# Shaping a nanobody against a DUF6894 family protein

Our target is a DUF6894 family protein from the Sinorhizobium/Ensifer group.

Here is its sequence: MRRYLFNIYAAGVVSRDEVGRKYPSDGPAVAYGQRIVDELTKDDDYRDAVIDVITASGRLVARLISSEAPLVYHVGQPTRQVSLH

And here is the starting nanobody, numbered sequentially along the chain: EVQLVESGGGVVQPGGSLRLSCAASGFFFRIASMYWYRQAAGIERELIASILLDDDTNYVDSVKGRFTISRDNSENTMYLQMNSLRAEDTGLYYCARPRSVGSVDPDDVDYWGQGTLVTVSS

Every structure, and every verdict on whether a change helps, hurts or preserves binding, is computed rather than measured.

## CDR3 beside the target's R21 and Y32

We begin with G102T, at a binder glycine that only grazes the target's R21 and Y32. Predicted affinity after this substitution is greatly improved. Threonine hydrogen-bonds to target D17, makes a backbone hydrogen bond with Y32 and rests against I36, probably filling space that glycine leaves empty. We keep it.

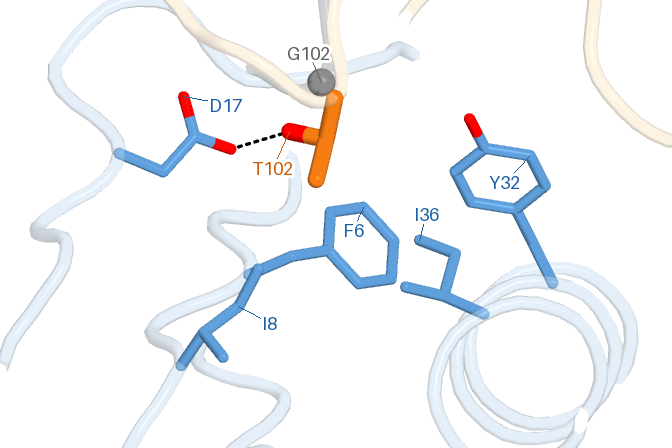
G102T, with the old residue in gray, the new in orange, and target D17, Y32 and I36 in blue. The close-ups each come from a single predicted structure, whose polar contacts are dashed; the discussion ignores those that don't recur across predictions.

On top of that comes V104D, where the valine lies against target R21. Swapping in aspartate is predicted to give a stronger binder. The contact remains and gains a salt bridge, so charge pairing is the likely reason. The best design so far now carries T102 and D104.

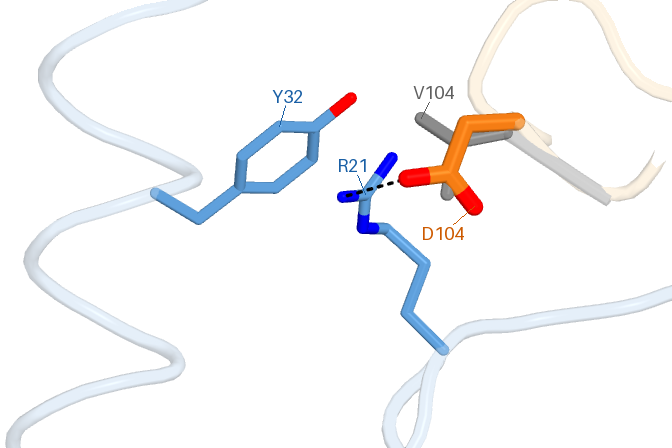
V104D beside target R21 and Y32.

## Nonpolar contacts around CDR1 and CDR3

Now take F28N in CDR1, whose phenylalanine touches target I8, A10, S15, L40 and Y46. Here's what it does in the model: it lowers affinity sharply. No reliable pose emerges, presumably because a small polar amide is a poor substitute for a ring on this largely greasy patch.

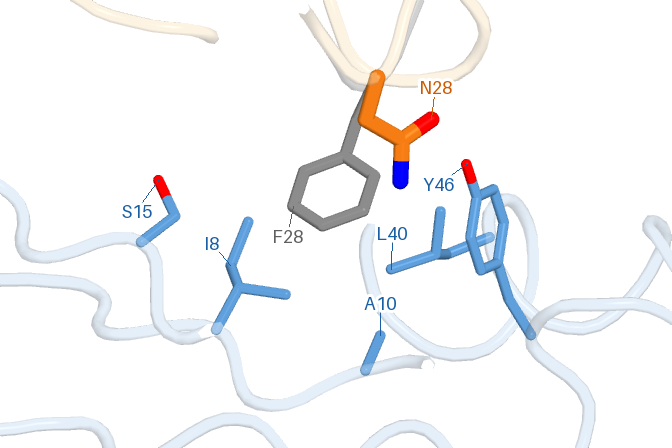
F28N laid onto the earlier design's pose, with target I8, A10, S15, L40 and Y46.

T102L replaces the threonine that hydrogen-bonds to target D17. My read of the prediction: probably a loss in affinity. Leucine reaches target F6, I8 and I36 and retains its backbone hydrogen bonds, but gives up the bond to D17. That loss, or leucine's greater length, may outweigh the added packing.

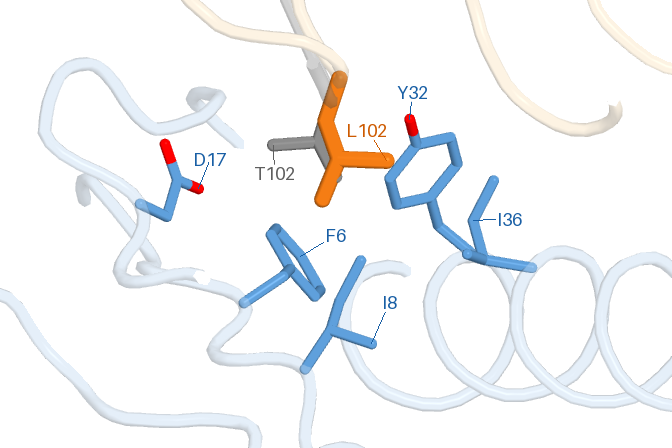
T102L among target F6, I8, D17, Y32 and I36.

What about F28V, which trades the ring on that greasy patch for a smaller hydrocarbon? Computed affinity is reduced. Valine holds on to target L40 and Y46 but loses I8, A10 and S15, suggesting that this position needs reach as well as hydrophobicity.

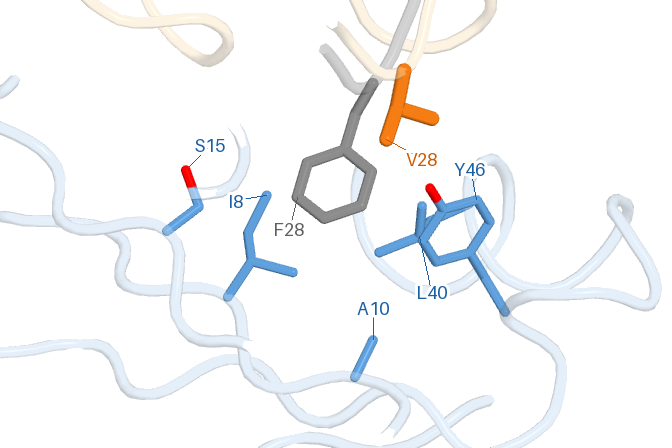
F28V facing target I8, A10, S15, L40 and Y46.

## CDR3 along the target's D17 to R21

S100Y changes a serine that hydrogen-bonds to target D17 and leans on V19. Putting tyrosine here is expected to leave a far weaker binder. The complex can't be modelled with confidence, and I suspect the ring is too bulky to sit against this target loop.

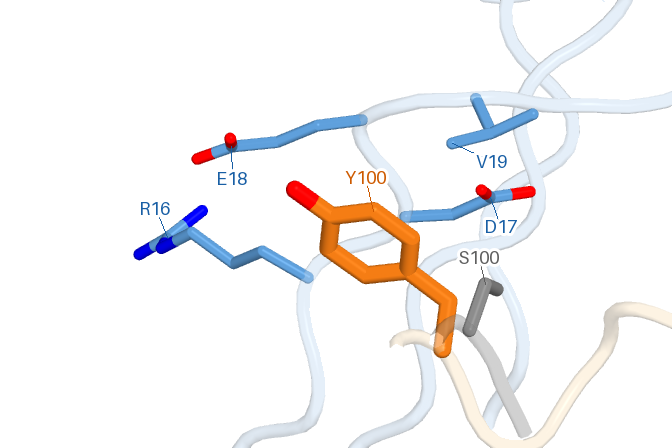
S100Y next to target R16, D17, E18 and V19.

T102G takes away the threonine side chain that meets target D17, this time with the binder's D104 present. This lowers predicted affinity by a wide margin. Glycine keeps the backbone hydrogen bond with target Y32 but loses the bonds with D17 and R21. A side chain here probably both fills space and steadies the loop.

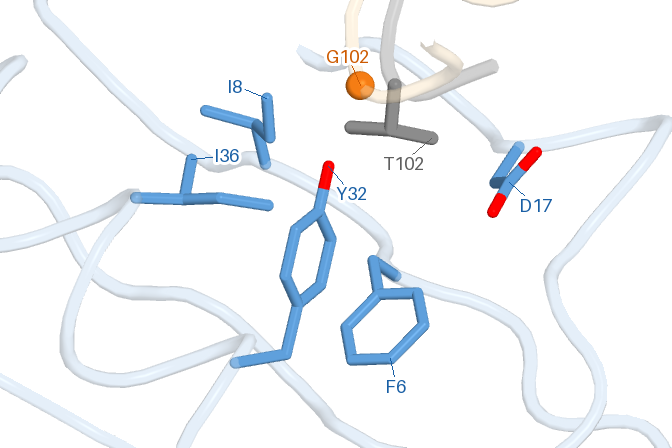
T102G near target D17, Y32 and I36.

Next, D104Y puts a ring in place of the aspartate paired with target R21. My read on this mutant: probably no real difference in modelled affinity. Tyrosine lies against target R21 and Y32, and that packing may make up for the missing salt bridge. We stay with aspartate.

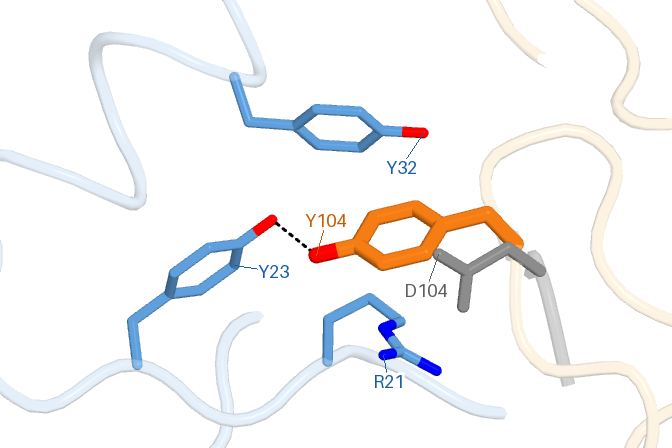
D104Y with target R21, Y23 and Y32.

S100I and D108I come together. Both original residues touch target V19, and the serine also bonds to D17. Predicted affinity after the pair is reduced. Both isoleucines contact V19, and the binder's I100 touches D17 without a hydrogen bond. Losing that bond is a plausible cause, though we can't separate the two substitutions here.

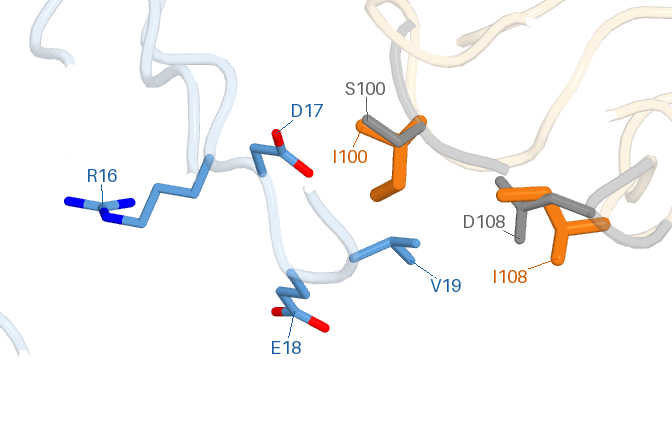
S100I and D108I along target R16, D17, E18 and V19.

## The target's helix and its neighboring strands

Now consider D54E with T102V. In CDR2, D54 forms a salt bridge with target R35 but sits near the like-charged E39, while the binder's T102 bonds to target D17. Swapping in both is predicted to make a much stronger binder.

Glutamate keeps the bridge without the close approach to E39. Valine gives up the bonds with target D17 and R21, keeps the backbone bond with Y32 and nestles against F6 and I36. Less repulsion, better packing or both could explain the gain. With E54, V102 and D104, this becomes the best design so far.

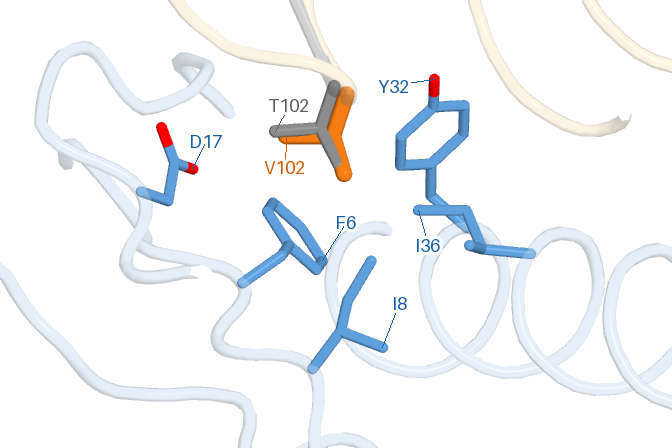
T102V amid target F6, I8, D17, Y32 and I36.

On this background we revisit F28N, with the ring covering target I8, A10, V13, S15, L40 and Y46. Here's what it does: it cuts computed affinity severely. Asparagine hydrogen-bonds to target D43 and the binder shifts, breaking the bridge from its E54 to target R35. New salt bridges form elsewhere, but apparently can't repay the lost nonpolar contact.

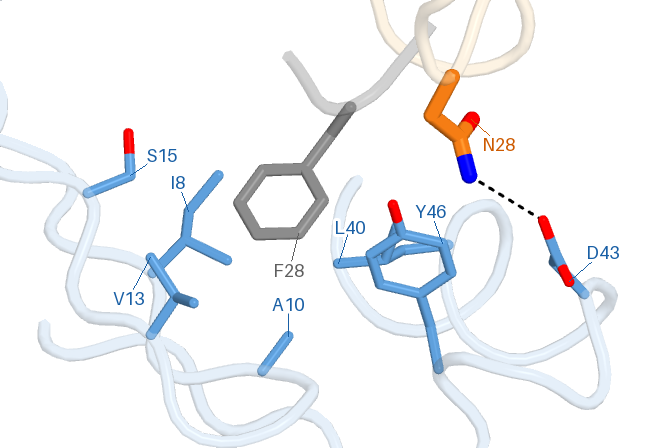
F28N with target I8, V13, L40, D43 and Y46.

R30S removes a CDR1 arginine that forms a salt bridge with target E39 and touches K42. I read the prediction as probably no real change. Serine merely brushes target E39 and L40, and the binder's R99 also loses its bridge to target E18. The contacts don't explain why this costs so little. R30 stays.

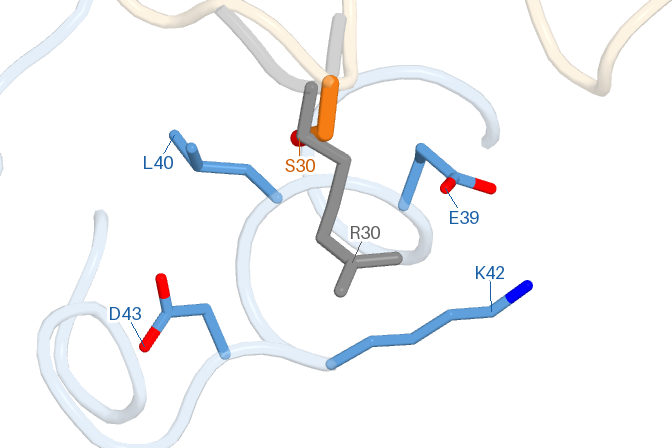
R30S beside target E39, L40, K42 and D43.

V102L lengthens the side chain resting on target F6 and I36. Modelled affinity afterward is greatly reduced. Leucine keeps those contacts and the backbone bond with Y32, and even adds I8. Since it trails both threonine and valine, I infer that shape matters: a compact side chain, branched next to the backbone, seems to fit best.

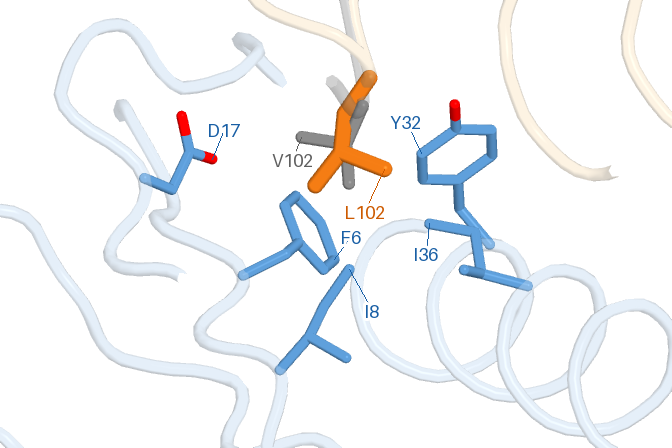
V102L against target F6, I8, Y32 and I36.

## Around the target's V19 and L40

D108L alters a CDR3 aspartate that just skims target V19. Swapping in leucine is expected to leave an equally good binder. It hardly reaches V19 either, so this position probably lies at the fringe of the interface. We retain D108.

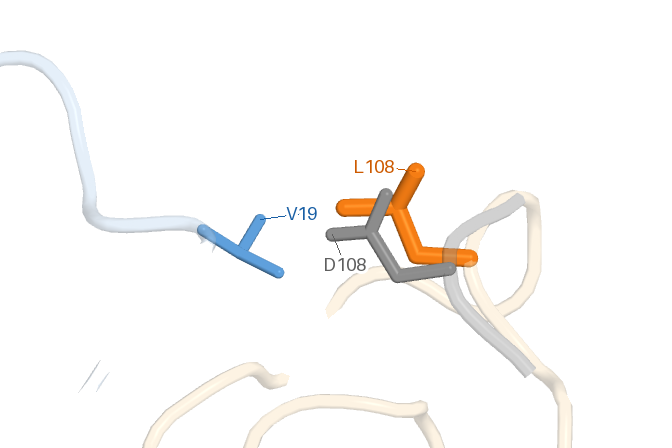
D108L near target V19.

Back in CDR1, I31W replaces an isoleucine seated against I36, E39 and L40 on the target's helix. In the calculation, this drives affinity far down. There's no dependable pose to inspect, but tryptophan is likely too large for the space.

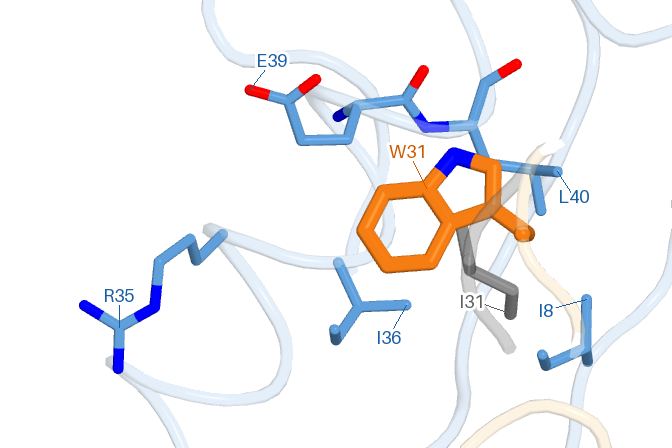
I31W facing target R35, I36, E39 and L40.

F28E with D104E changes both the ring on the target's nonpolar patch and the aspartate bridging to target R21. My read: probably a large loss in predicted affinity. The binder can't be placed reliably. Given the other mutants at 28, I suspect the charge on that patch, although D104E is never tested alone.

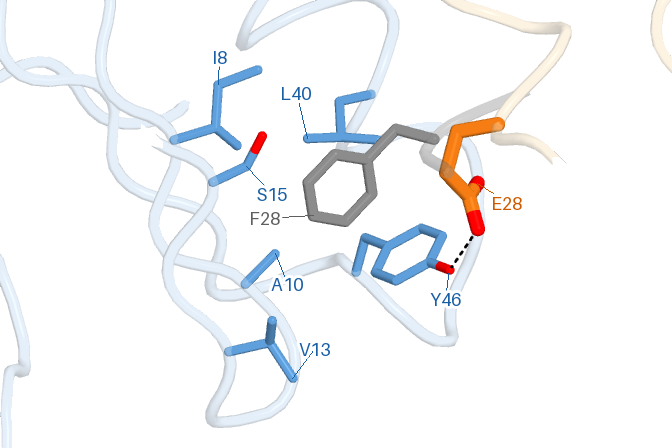
F28E over target I8, A10, V13, L40 and Y46.

F28S with V102Y replaces the same ring along with the valine touching target F6 and I36. Computed affinity after these substitutions is far lower, again with no trustworthy pose. Serine may leave the patch uncovered and tyrosine may crowd its site, so either could be responsible.

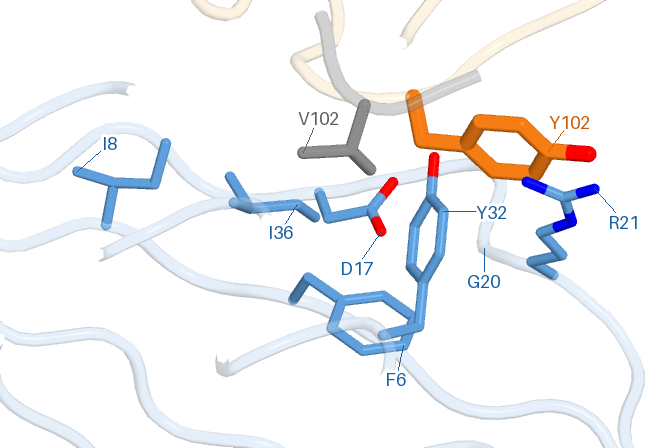
V102Y among target F6, I8, D17, R21, Y32 and I36.

## The whole interface

The best design overall comes from the D54E and T102V mutant. It differs from the start by D54E, G102V and V104D, and is predicted to bind far better.

Here is its sequence: EVQLVESGGGVVQPGGSLRLSCAASGFFFRIASMYWYRQAAGIERELIASILLEDDTNYVDSVKGRFTISRDNSENTMYLQMNSLRAEDTGLYYCARPRSVVSDDPDDVDYWGQGTLVTVSS

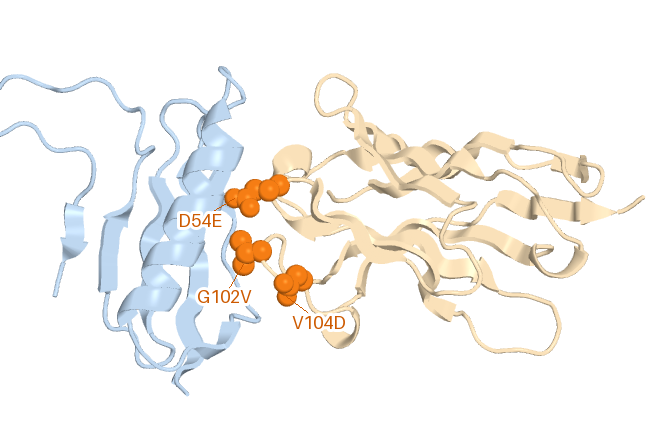
The final complex, with the target pale blue, the binder pale orange and side chains that differ from the start as orange spheres.

So what does this target want? In the binder's CDR1, the predictions favor a broad nonpolar ring at 28, spanning the target's strands and its L40 and Y46, and a modest aliphatic side chain at 31 against the helix. In CDR3, they favor a small hydrogen-bonding serine at 100 for target D17, and compact, branched valine or threonine at 102.

Around that core, they favor acids facing the target's arginines: aspartate at 104 for R21, though tyrosine does about as well, and glutamate at 54 for R35, though we only see it alongside V102. The binder's positions 30 and 108 tolerate the single substitutions tried.

The predictions argue against small or polar residues at 28, added bulk at 31 or 100, and glycine or leucine at 102. On this surface, how well a side chain fits appears to matter more than how many residues it touches.